The starting design was an antibody Fv directed at a PqqD family protein from an unclassified Raineyella.

Target sequence: MRYRWPDRIGHVIEGERVIVALLPDGAPKALDGAGAAIWQLAEDGTAEEIAVELGTAYGVAAEDLLPAVREFCAELVDRGFLETA

Starting design: VH: EVQLQQSGPELVKPGASVKMSCKASGYSITSHLLHWNKQSHGKSLEWIGYIIPLLNVTGYNHKFKGKATLTVDKSSSTAYMDVRTLTSEDSAVYYCGRREYKGLSYWGQGTTLTVSS VL: DVLMTQTPLSLPVSLGDQASISCRSSQTLVNSNGKNNIEWYLQKPGQSPKLLIYKASNRHSGVPDRFSGSGSGTDFTLKISRVEAEDLGVYYCFQGLPTPWTFGGGTKLEIK

Residues are numbered sequentially along each chain. All structures and binding effects described here are computed estimates that only experiments could confirm.

Heavy L33, I52 and R99 lay against the helical target residue Y58, and heavy Y101 met neighbouring A57. Heavy S31 and H32 covered target D32 to A34, while CDR-H2 reached the helix bearing target L65, A68 and F72. Light L97 and W101 met the target loop at G59.

## Candidate 1

Substituting R to Y at heavy position 99, S to T at heavy 105 and H to E at light 60 was predicted to diminish binding. Only heavy R99 had held steady contacts, resting on target Y58 and hydrogen-bonding to its backbone. Their loss may have mattered, but the candidate could not be placed reliably.

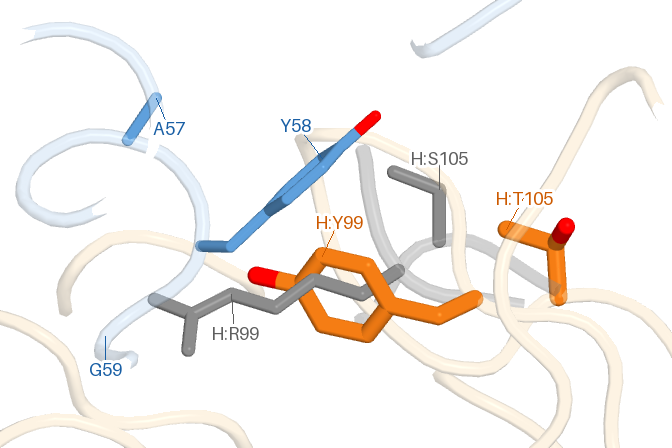
Heavy R to Y at 99 and S to T at 105 with target A57, Y58 and G59; close-ups show old side chains gray, new ones orange and target residues blue. The close-ups each come from a single predicted structure, whose polar contacts are dashed; only those that persist from model to model count as bonds in the text.

## Candidate 2

With S to T at heavy position 31 and I to Y at heavy 52, predicted binding was weaker. Heavy S31 had touched target D32 and made a backbone hydrogen bond with A34, while heavy I52 met target Y58. Either larger residue might have crowded the site, although the new pose was uncertain.

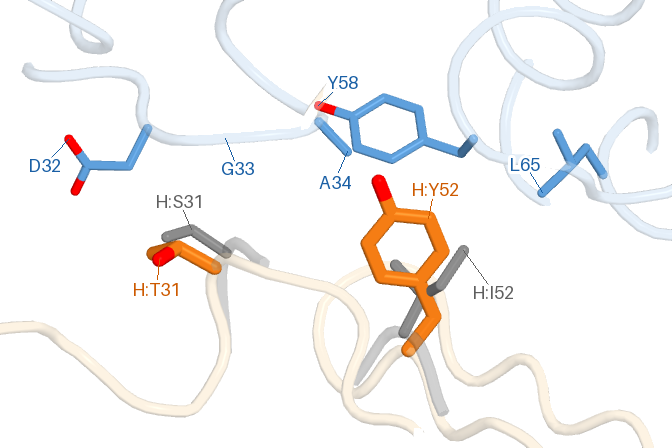
Heavy S to T at 31 and I to Y at 52 with target D32, A34 and Y58.

## Candidate 3

G to E at light position 96 was predicted to bind more weakly. The glycine had grazed target Y58 and G59, where a charged side chain may have lacked room. No dependable pose emerged to test this.

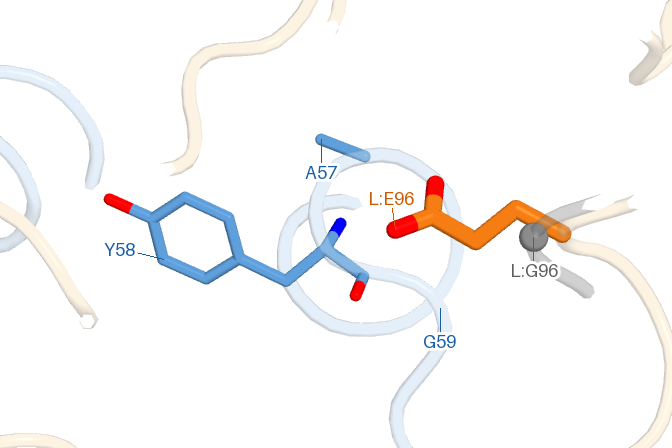
Light G to E at 96, overlaid on the earlier pose, with target Y58 and G59.

## Candidate 4

L to K at heavy position 33 and W to N at light 101 together diminished predicted binding. The leucine had rested on target Y58, and the tryptophan had hydrogen-bonded to the backbone of target G59. Both replacements were more polar, but an unresolved pose left their effects unclear.

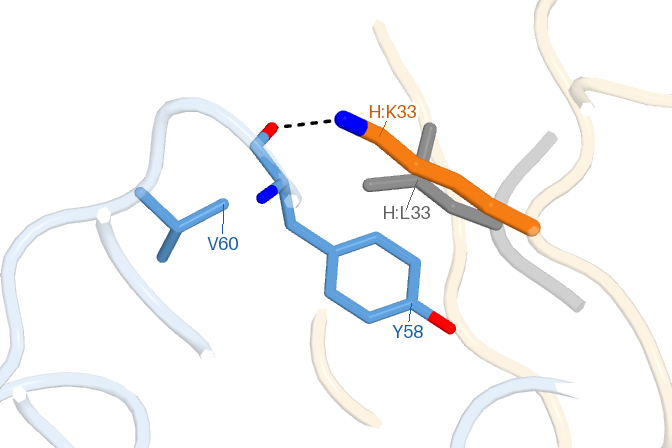
Heavy L to K at 33 with target Y58 and V60.

## Candidate 5

L to F at heavy position 33, made alone, was predicted to weaken binding. Phenylalanine kept the position nonpolar, suggesting that the contact with target Y58 also depended on leucine's shape. The candidate's placement remained doubtful.

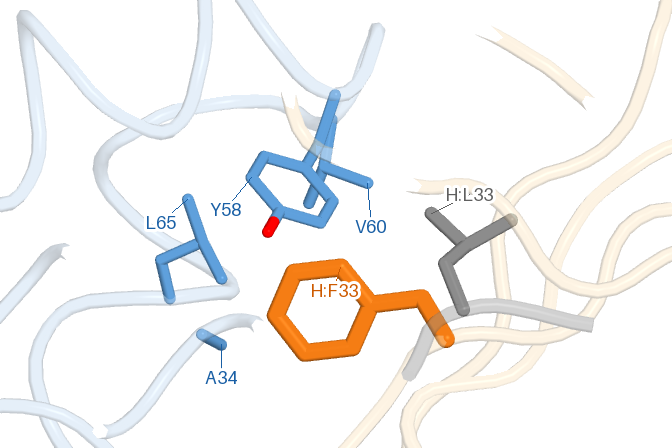
Heavy L to F at 33 with target Y58, V60 and L65.

## Candidate 6

A candidate carrying L to W at heavy position 55 and T to S at light 99 was predicted to bind more weakly. Heavy L55 had sat against target A68, and light T99 had brushed target G59. Tryptophan may have been too bulky against the helix, though no reliable pose was obtained.

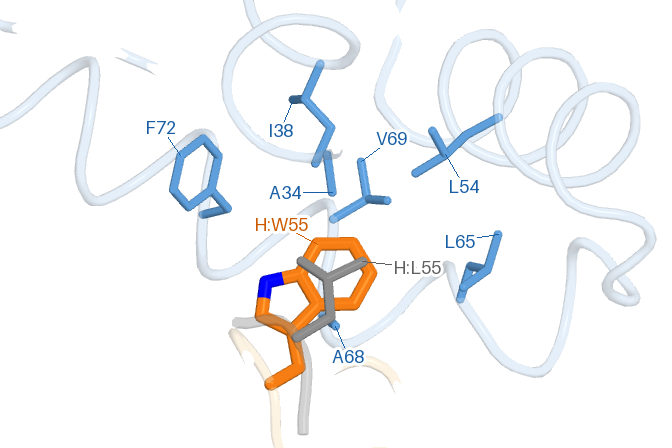
Heavy L to W at 55, overlaid on the earlier pose, with target I38, A68 and F72.

## Candidate 7

Pairing L to V at heavy position 33 with V to I at heavy 57 lowered predicted binding. The original residues had contacted target Y58 and L65, respectively. Even these conservative substitutions gave an uncertain pose, leaving the cause open.

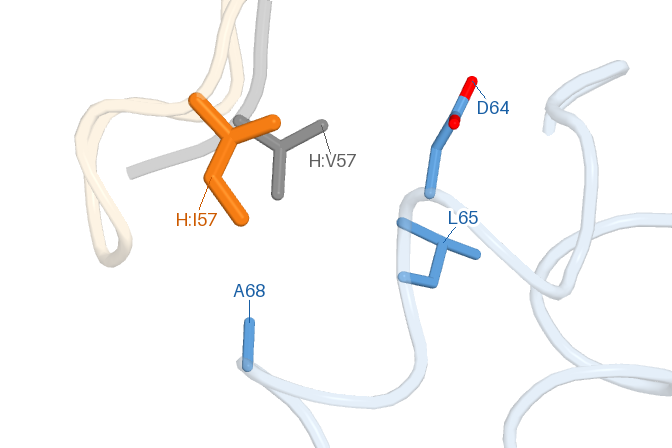
Heavy V to I at 57, overlaid on the earlier pose, with target D64, L65 and A68.

## Candidate 8

Y to F at heavy position 101 was predicted to boost binding greatly. The tyrosine had met only target A57, whereas phenylalanine nestled against A37, L54, A57 and Y58. Removing the hydroxyl probably let the ring settle into this nonpolar patch between helices. Heavy R98 also gained a salt bridge with target E16. This became the working design.

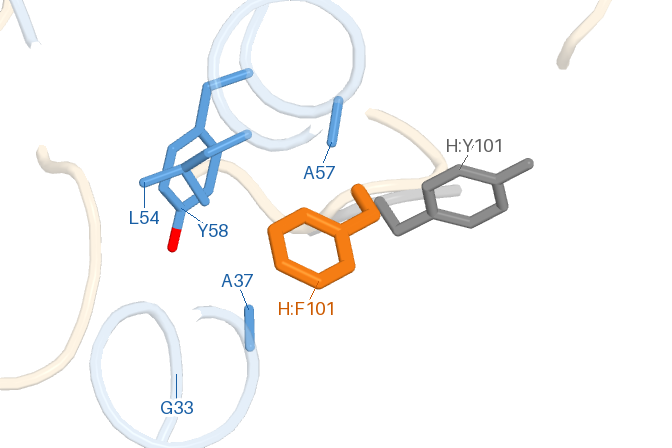
Heavy Y to F at 101 with target A37, L54, A57 and Y58.

## Candidate 9

With V to I at heavy position 57 and L to I at light 97, the candidate was predicted to bind much more weakly than the working design. Heavy I57 firmed up a marginal contact with target L65, and heavy H32 gained one with target D32. Light I97, however, only skimmed target T56 and G59, where leucine had sat closely. These modest shifts did not fully explain so large a loss.

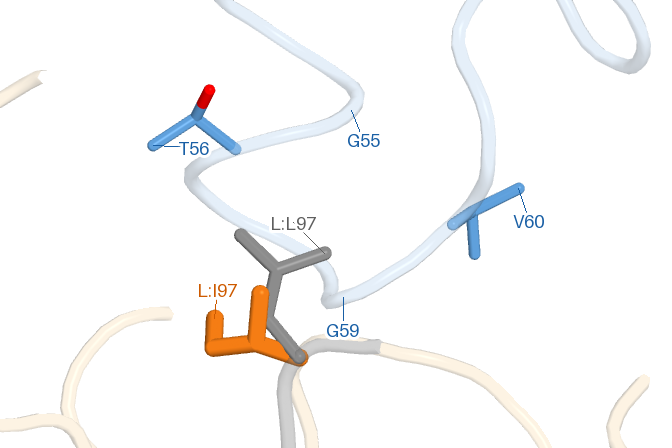
Light L to I at 97 with target T56, G59 and V60.

## Candidate 10

S to T at heavy position 28 and L to Q at heavy 33 sharply diminished predicted binding. Heavy S28 had been only loosely in touch with target D32, so replacing the leucine beside target Y58 seemed the likelier cause. The pose was too uncertain to confirm this.

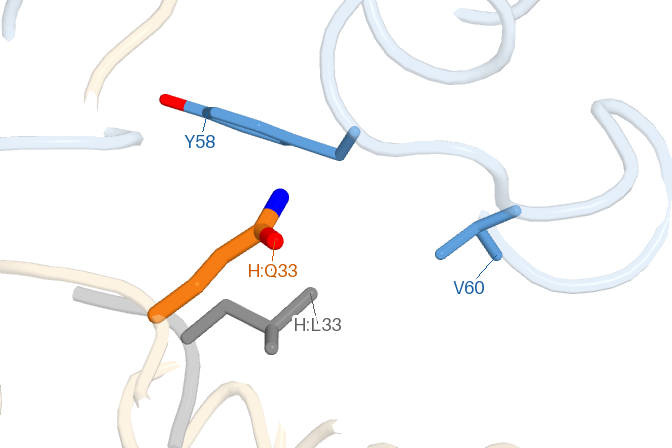
Heavy L to Q at 33 with target Y58 and V60.

## Candidate 11

Combining H to K at heavy position 32, L to N at heavy 54 and N to L at light 31 made predicted binding far weaker. Heavy K32 lost histidine's hydrogen bond to target E16 and its contact with G33. Heavy N54 traded nonpolar contacts with target A34 and F72 for hydrogen bonds to D32, while light 31 stayed marginal at target T56. The heavy R98 salt bridge and heavy S31 backbone bond also disappeared, and new polar contacts apparently did not compensate.

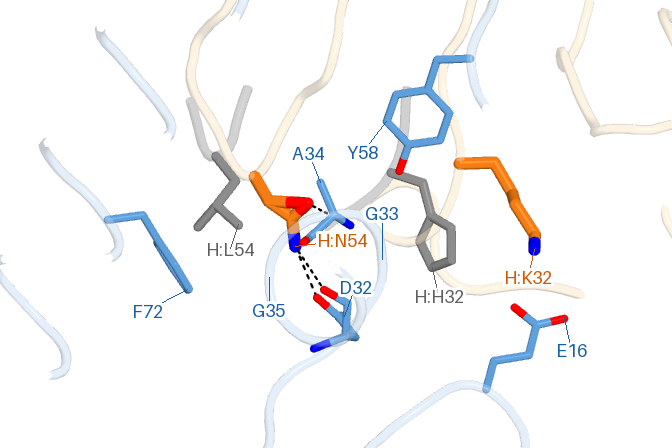
Heavy L to N at 54 and H to K at 32 with target E16, D32, A34 and F72.

## Candidate 12

L to F at heavy position 33 with Y to H at heavy 50 was predicted to bind much more weakly. These positions had covered target Y58 and V60, and the candidate had no trustworthy pose. The phenylalanine had already fared poorly alone, so the histidine's share was unknown.

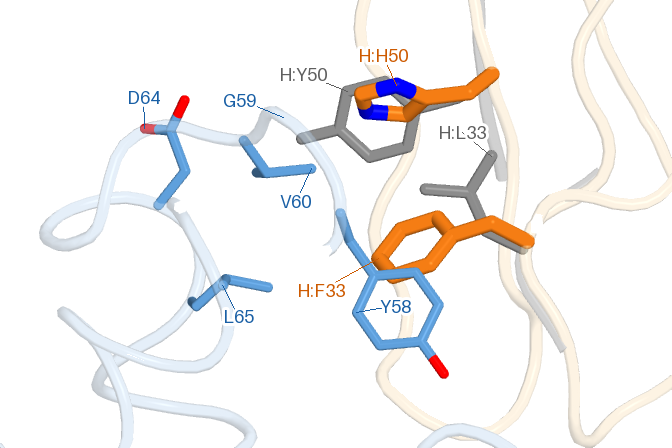
Heavy L to F at 33 and Y to H at 50 with target Y58 and V60.

## Candidate 13

R to K at heavy position 99 and S to R at light 32 were together predicted to boost binding. Lysine stayed against target Y58 but lacked arginine's backbone hydrogen bond. Light R32 reached target V52 and T56, where serine had made no steady contact. This added surface may have driven the gain, though neither substitution was tried alone. Both entered the working design.

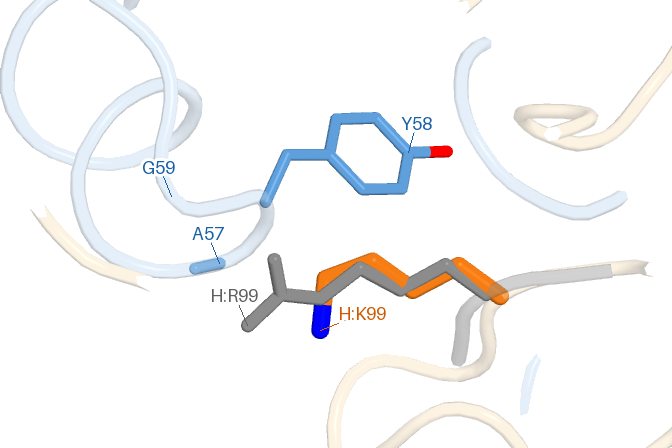
Heavy R to K at 99 with target A57, Y58 and G59.

## Candidate 14

Substituting S to V at heavy position 31, Y to T at heavy 50 and L to R at heavy 55 greatly diminished predicted binding. Heavy V31 touched target D32 and G33 but lost the backbone bond to A34. Heavy T50 no longer held target V60, and heavy R55 left I38, A68 and F72, a nonpolar patch ill suited to a charge. The pose shifted, and fresh contacts elsewhere apparently fell short.

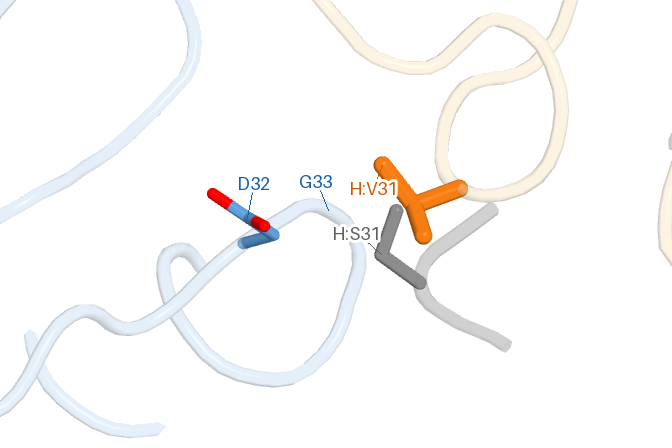
Heavy S to V at 31 with target D32 and G33.

## Candidate 15

F to E at heavy position 101 was predicted to bind far more weakly. Phenylalanine had contacted target E16, A37, L54, A57 and Y58, whereas glutamate merely grazed A57. The pose moved, and heavy S31 and H32 lost their hydrogen bonds. A carboxylate was probably unwelcome in a nonpolar site beside acidic target E16.

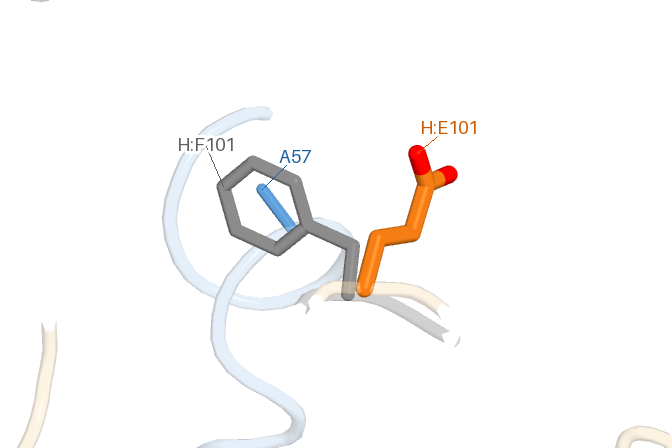
Heavy F to E at 101 with target A57, the old binder overlaid on the new pose.

## Candidate 16

With E to D at heavy position 100, K to S at heavy 102 and N to H at light 33, the candidate was predicted to bind more tightly. Heavy E100 had held its negative charge close to target E16, and the shorter aspartate may have eased that repulsion. Light H33 turned a faint contact with target E53 into a hydrogen bond, while heavy 102 still had no steady partner. Heavy H32 and K99 gained hydrogen bonds to target Y58, although heavy I52 and K99 stopped packing against it. All three substitutions were kept, their separate contributions unresolved.

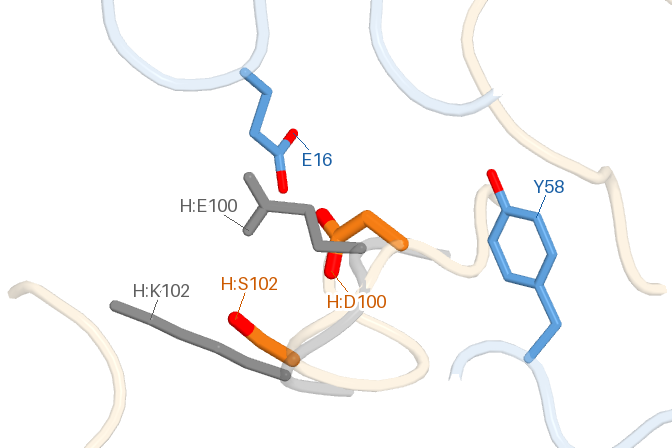
Heavy E to D at 100 and K to S at 102 with target E16 and Y58.

## What the predictions favored

Candidate 16 was the best design overall, predicted to bind far more tightly than the start, with a confidently modelled interface. It carried heavy K99, D100, F101 and S102, and light R32 and H33.

Final design: VH: EVQLQQSGPELVKPGASVKMSCKASGYSITSHLLHWNKQSHGKSLEWIGYIIPLLNVTGYNHKFKGKATLTVDKSSSTAYMDVRTLTSEDSAVYYCGRKDFSGLSYWGQGTTLTVSS VL: DVLMTQTPLSLPVSLGDQASISCRSSQTLVNRHGKNNIEWYLQKPGQSPKLLIYKASNRHSGVPDRFSGSGSGTDFTLKISRVEAEDLGVYYCFQGLPTPWTFGGGTKLEIK

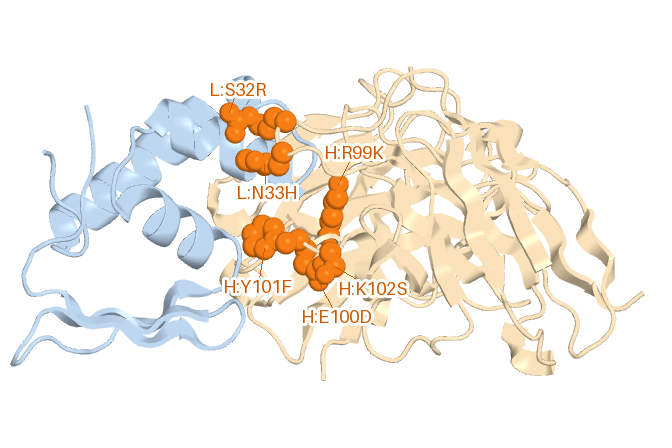
The whole final complex, with the target pale blue, the binder pale orange and side chains that differ from the start as orange spheres.

The predictions favored a nonpolar core around target A37, A57 and Y58, served by phenylalanine at heavy 101 and leucine at heavy 33. Leucines at heavy 54 and 55 suited target A34, I38, A68 and F72, while heavy Y50, light L97 and light W101 covered the target loop at G59 and V60.

Around this core, the favored design placed a small serine at heavy 31 beside target D32 and A34, histidine at heavy 32 toward target E16, and a long basic residue at heavy 99 against the target Y58 backbone. Light R32 formed a salt bridge with target E53, and light H33 hydrogen-bonded to it. Much of this evidence came from combined substitutions.

The predictions argued against a hydroxyl or charge on the side chain at heavy 101, glutamate at light 96 and every replacement tried at heavy 33. More tentatively, they disfavored polar or bulky residues at heavy 54 and 55, and a long acidic side chain near target E16.